Q: The target is a nucleotidyltransferase domain-containing protein from Dyadobacter, possibly just one domain of it: MNIKTVSKEFKDEMKSLYGDLLYKVILFGSFARNDFRDDSDVDFLVVLNKDEVRPLPEISKISPVLGEFLSHYHKVFSVVPTSRRKFEDSTMPLYRNIRSEGIEI

The starting design is an 85-residue minibinder: SHEPEYLFIKASVLFQKLLVLSPYLKRVAGIIEKKAKKILKKQGKKLKRIEDAGVDDSHIDELREIIEVLEKEVKVLKKKVKAVQ

Modelled complex:
Amino acid sequence: MNIKTVSKEFKDEMKSLYGDLLYKVILFGSFARNDFRDDSDVDFLVVLNKDEVRPLPEISKISPVLGEFLSHYHKVFSVVPTSRRKFEDSTMPLYRNIRSEGIEI
Amino acid sequence: SHEPEYLFIKASVLFQKLLVLSPYLKRVAGIIEKKAKKILKKQGKKLKRIEDAGVDDSHIDELREIIEVLEKEVKVLKKKVKAVQ
Repeated sequence: MNIKTVSKEFKDEMKSLYGDLLYKVILFGSFARNDFRDDSDVDFLVVLNKDEVRPLPEISKISPVLGEFLSHYHKVFSVVPTSRRKFEDSTMPLYRNIRSEGIEI
Repeated sequence: SHEPEYLFIKASVLFQKLLVLSPYLKRVAGIIEKKAKKILKKQGKKLKRIEDAGVDDSHIDELREIIEVLEKEVKVLKKKVKAVQ
């Protein structure tokens, strides 16, 4: 699996789902740090141009794409949906780590 | 404190994995999936309304409990999916 190619495919799917609401797709976690193992999941942050992002509706919308990727790549993909404001401004360690070591696709 | 929001995100990601793995095995939504969805809807509403902190510790316990349940179930489902691939 070529993570660079797979990440571009994932972003294309997010662009299809969200259009102009999609702000950024960021690879994070072990694949971004390059310390992944064979059983590591692939983690993406999906940043939306909305003031308020409720995770459950967005998870439901994205899950069919994650199912396709599981079938094609035999890896579990996970998504954290978030707002542009939280990605840019939140002091939560999760967001600080993503801003520091994440890879924008 | 970011702990309630962090635990909510963690539980939501685990729930997402459950949603993806279950249909791959042609399984229907179970009791765990329904319970997790209900808890996450409730917790999401609470986080939206709380601007200054002051989160009830009993809600953090509920998030920790569902995370543990989801982690175990996701681990089981991953093993089953790997065995079929």

How does it sit?

A: All structures and binding effects here are computed predictions, not experimental findings. The binder lays its first helix across the target. At one end, its His2, Glu5, Tyr6 and Ile9 gather around target Met92. In the middle, its Gln16 and Lys17 meet a target strand and neighboring loops, while its Val20 and Tyr24 rest against the target helix bearing Leu70. The other two binder helices add contacts at the edges.

Q: What does the first candidate, E73R, do?

A: It is predicted to be advantageous and becomes the reference. Binder position 73, in the third helix, makes no lasting contact with the target as either glutamate or arginine. The charge reversal might act through overall electrostatics or the binder's own fold, but the contacts do not explain the gain.

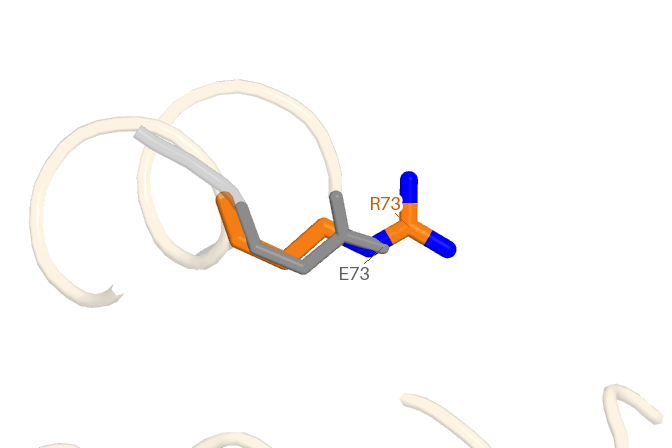
E73R, with no target residue near enough to draw; close-ups show the old side chain in gray, the new in orange and target residues in blue. Here and below, any dashes link polar atoms that lie close in one sampled model; the discussion ignores those that don't recur across predictions.

Q: And F8Y, in the first helix?

A: This change is predicted to be tolerated, and the reference stays. Both rings lie against target Pro55, so the added hydroxyl seems to contribute little.

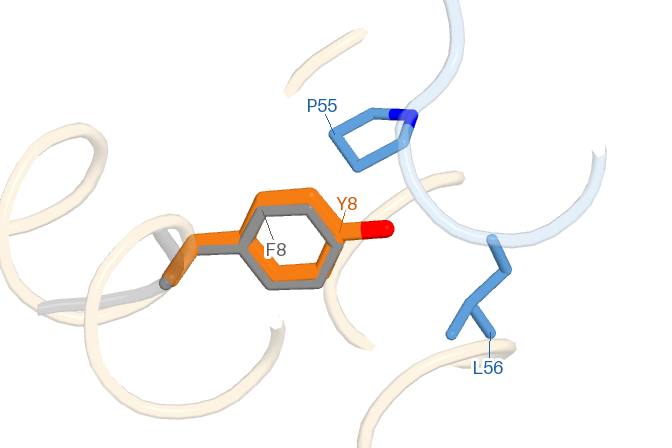
F8Y beside target Pro55 and Leu56.

Q: How does V13R fare?

A: The prediction is that it is tolerated, without displacing the reference. Binder Val13 only grazes the target strand from Ser78 to Val80. Arginine reaches target Phe28 and Val80, forms a salt bridge with Asp43 and hydrogen-bonds to Ser78. Binder Gln16 loses its contact with that serine, however, and the new interactions bring no net gain.

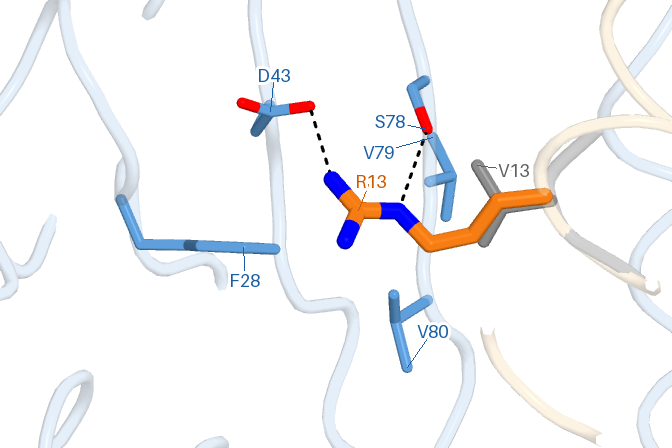
V13R with target Phe28, Asp43, Ser78, Val79 and Val80.

Q: What about Q16E?

A: It is predicted to be severely damaging, and the binder can no longer be placed reliably. In the reference, binder Gln16 nestles among target Ile59, Leu66, Ser78 and Val79 and hydrogen-bonds to the Val79 backbone. Glutamate has a similar shape, but it lacks the amide's hydrogen-bond donor and would probably bury a charge in largely nonpolar surroundings.

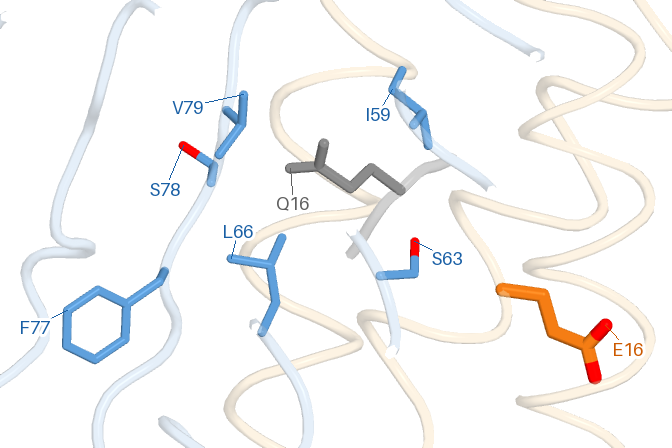
Q16E laid onto the earlier design's pose, among target Ile59, Leu66, Ser78 and Val79.

Q: Does Y6E alter anything?

A: Little: it is predicted to be tolerated and is not carried forward. Glutamate leans on target Met92 as binder Tyr6 does, suggesting that this contact needs no aromatic ring. Elsewhere, binder Val81 picks up target Leu70.

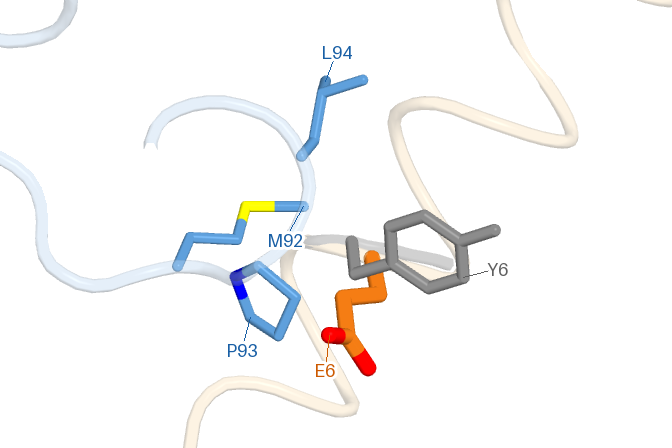
Y6E near target Met92, Pro93 and Leu94.

Q: What happens with S12P?

A: This candidate is predicted to be highly damaging, leaving no dependable binding pose. Binder Ser12 only brushes target Pro55, Leu56 and Ile59, so there is little contact to lose. More likely, proline, which cannot donate a backbone hydrogen bond, distorts the helix carrying most of the interface.

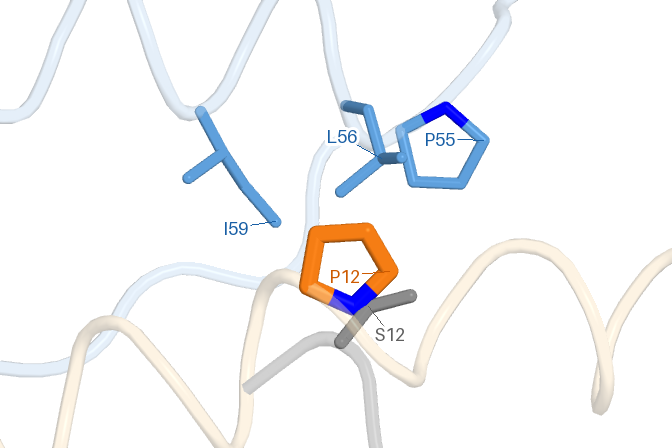
S12P laid onto the earlier design's pose, near target Pro55, Leu56 and Ile59.

Q: And K17I?

A: It is predicted to be strongly damaging, and the pose becomes uncertain. Binder Lys17 rests its chain on target Val76 and forms a salt bridge with target Asp41. Isoleucine offers hydrocarbon but no charge, which suggests that the pairing with the aspartate matters.

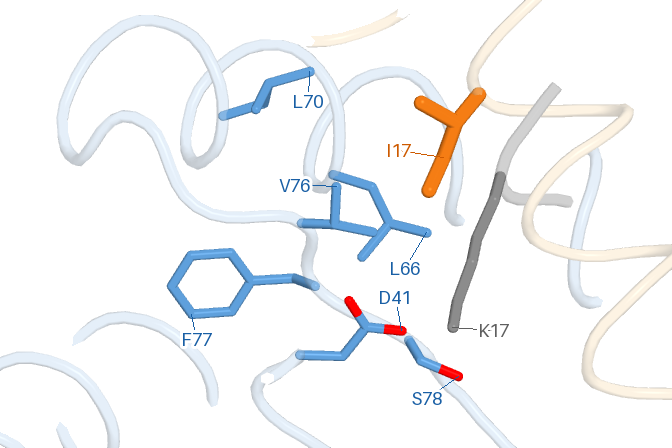
K17I with target Asp41, Val76 and Ser78 among the surrounding residues.

Q: What does K17F do at the same position?

A: Phenylalanine is also predicted to be very damaging, again with no trustworthy pose. Neither a branched side chain nor an aromatic one replaces lysine, consistent with a need for its positive tip by target Asp41, though its slender, flexible shape may count too.

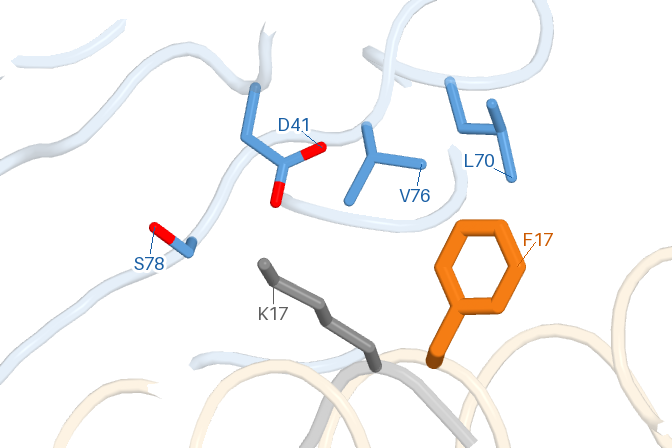
K17F near target Asp41, Leu70, Val76 and Ser78.

Q: How does S12V turn out?

A: Valine is predicted to be tolerated, so the reference keeps serine. It makes firmer contact with target Pro55 and Ile59, and binder Leu19 gains target Ser63. At target Leu56, binder Lys41 takes over from binder Leu40. Position 12 apparently has room for a small nonpolar group, which supports blaming proline's effect on the backbone.

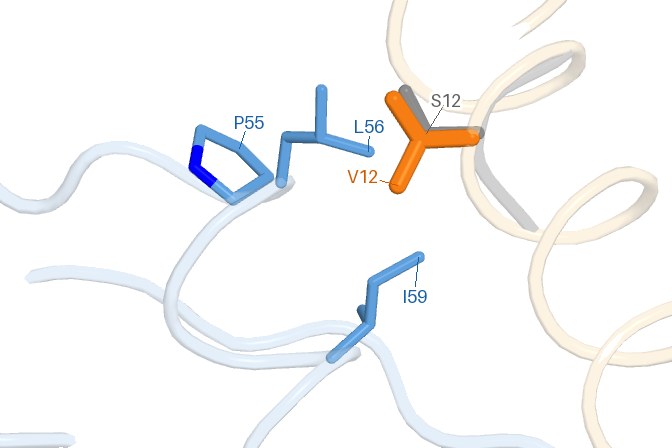
S12V beside target Pro55, Leu56 and Ile59.

Q: What about K26D?

A: That change is predicted to be damaging. Neither residue holds a contact with the target from this spot in the first helix. However, nearby binder Tyr24 loses target Leu70 and Ser71, and binder Asp52 comes close to the like-charged target Glu52. The harm may therefore be indirect, through a shifted pose or aspartate's poor fit in helices.

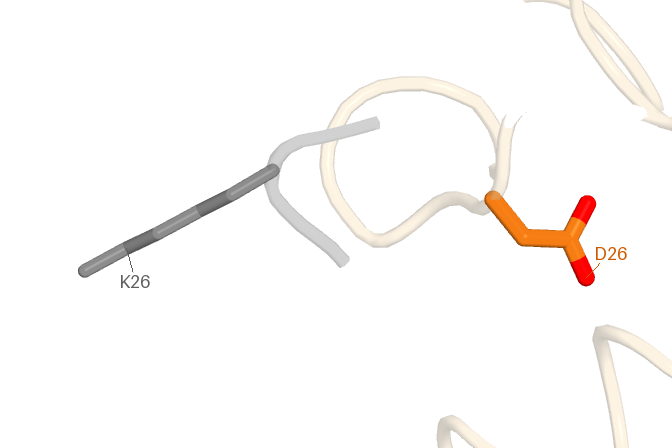
K26D, with the old binder laid onto the new pose and no target residue near enough to draw.

Q: And V13Y?

A: It is predicted to be advantageous, and joins E73R in the new reference. Where valine hardly reaches the target, tyrosine lies against target Asp43 and Ser78 and hydrogen-bonds to the aspartate. Other contacts shift too. Binder Phe8 and Leu47 gain target Leu56, and binder Arg27 hydrogen-bonds to target Ser71. Binder Val20, Leu40 and Lys48 lose target Leu70, Leu56 and Glu52, respectively. Since arginine also reaches Asp43 without benefit, that contact alone is unlikely to explain the gain.

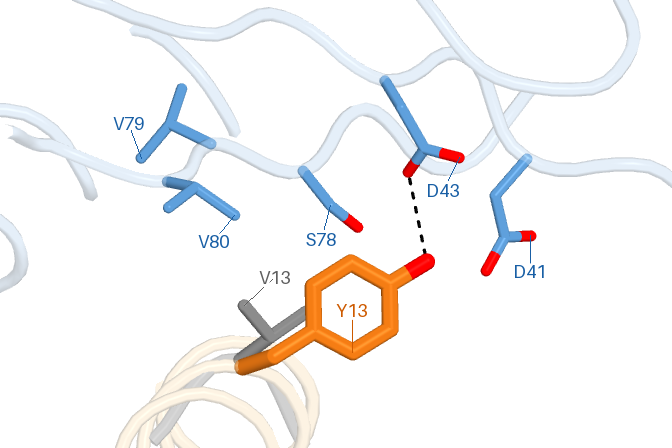
V13Y with target Asp41, Asp43, Ser78, Val79 and Val80.

Q: How does Q16K compare with this reference?

A: Lysine is predicted to be severely damaging, with no reliable placement of the binder. Both charges now fare badly at binder position 16. The likely reading is that the niche by target Ile59 and Leu66 suits a neutral amide able to hydrogen-bond to the target's Val79 backbone.

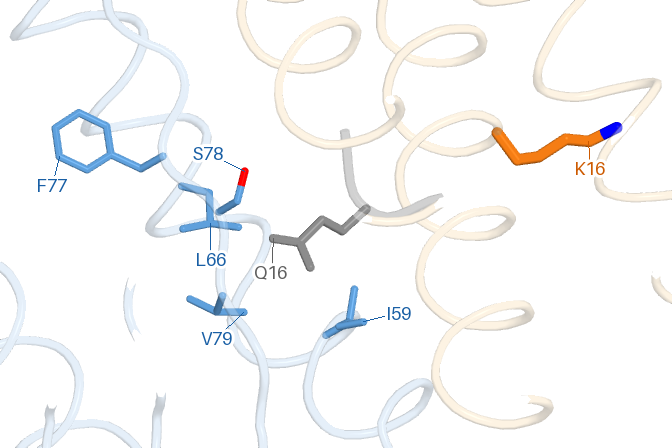
Q16K laid onto the earlier design's pose, among target Ile59, Leu66, Ser78 and Val79.

Q: What does E51W do, in the second helix?

A: It is predicted to be tolerated, and the reference stands. Binder Glu51 touches target Arg54 and Leu56 and hydrogen-bonds to the Leu56 backbone. Tryptophan instead lies against target Arg54 and Pro55 and hydrogen-bonds to target Glu52, while binder Phe15 replaces Phe8 against Leu56. The exchange appears roughly even.

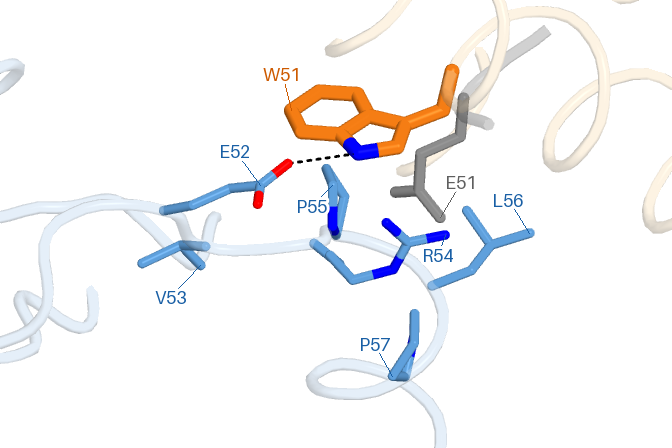
E51W along target residues Glu52 to Pro57.

Q: And L21K?

A: This candidate is predicted to be heavily damaging, and no convincing pose remains. Binder Leu21 has only glancing contact with target Leu70 and Val76, which hardly accounts for so large a loss. Lysine may put a charge against that nonpolar patch, or unsettle the binder's own packing.

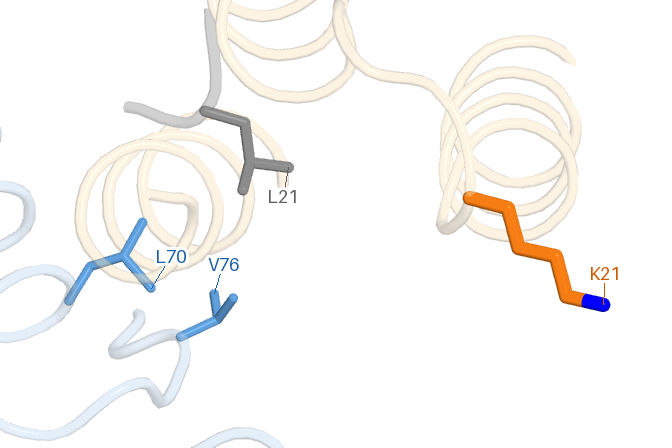
L21K laid onto the earlier design's pose, near target Leu70 and Val76.

Q: What about E51L?

A: Leucine is predicted to be tolerated and is not kept. It rests against target Arg54 and Pro55, giving up glutamate's hydrogen bond to the target's Leu56 backbone. With acidic, aromatic and aliphatic residues performing alike, this edge position looks permissive.

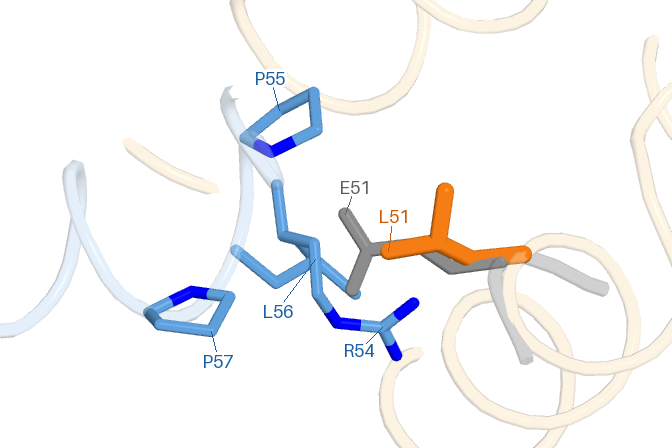
E51L beside target Arg54, Pro55, Leu56 and Pro57.

Q: How does Y13T fare?

A: The change is predicted to be tolerated, and the reference retains tyrosine. Threonine loses the hydrogen bond to target Asp43 and only skims the strand, much like the original valine. Binder Ile9 also loses target Tyr95, and binder Gln16 loses target Ser78. The contacts do not explain why this costs so little, and the result cautions against treating tyrosine's hydrogen bond as essential.

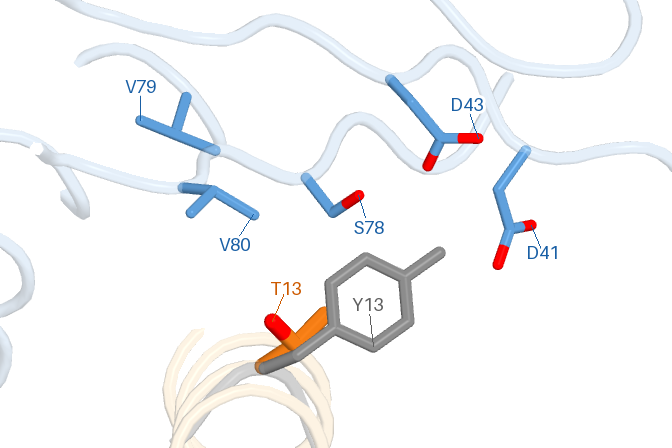
Y13T with target Asp41, Asp43, Ser78, Val79 and Val80.

Q: And F8L?

A: Leucine is predicted to be tolerated here, leaving the reference unchanged. It keeps phenylalanine's contact with target Pro55 but not with Leu56, while binder Ser12 and Glu51 move against Pro55. A ring seems optional for covering this proline.

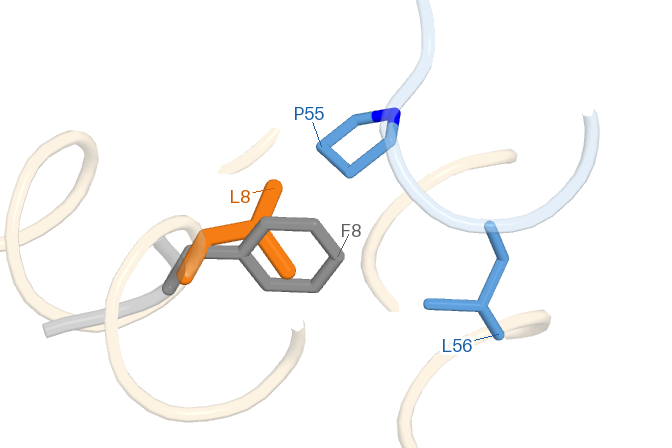
F8L beside target Pro55 and Leu56.

Q: Which design is best overall?

A: E73R/V13Y, which is predicted to be far better than the start and has a confidently modelled interface: SHEPEYLFIKASYLFQKLLVLSPYLKRVAGIIEKKAKKILKKQGKKLKRIEDAGVDDSHIDELREIIEVLEKRVKVLKKKVKAVQ

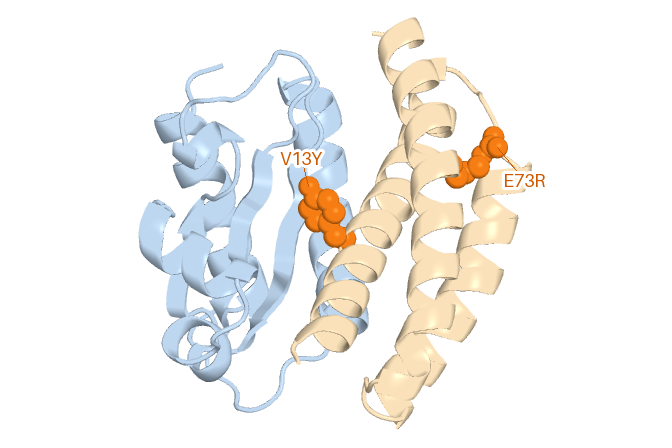
The final complex, with the target pale blue, the binder pale orange and the side chains that differ from the start as orange spheres.

Q: What does this target want from a binder?

A: The predictions favor an unbroken helix with a neutral glutamine at position 16, hydrogen-bonding to the target's Val79 backbone, and a lysine at 17, paired with target Asp41. They also favor keeping leucine at 21, near target Leu70 and Val76.

Around that center, binder His2, Glu5 and Ile9 hold the region of target Met92, with Glu5 pairing with target Lys86. Binder Val20 and Tyr24 cover the target helix from Ser63 to Ser71, and binder Lys78 also pairs with Asp41. None of these is varied, so their importance is inferred from contacts alone.

Tyrosine at binder position 13 and arginine at 73 are favored, although threonine does about as well at 13 and the benefit at 73 is unexplained. Positions 6, 8 and 51 accept the alternatives tried, and extra contacts alone do not ensure better predicted binding. The predictions argue against proline at 12, either charge at 16, hydrophobic replacements at 17, lysine at 21 and aspartate at 26.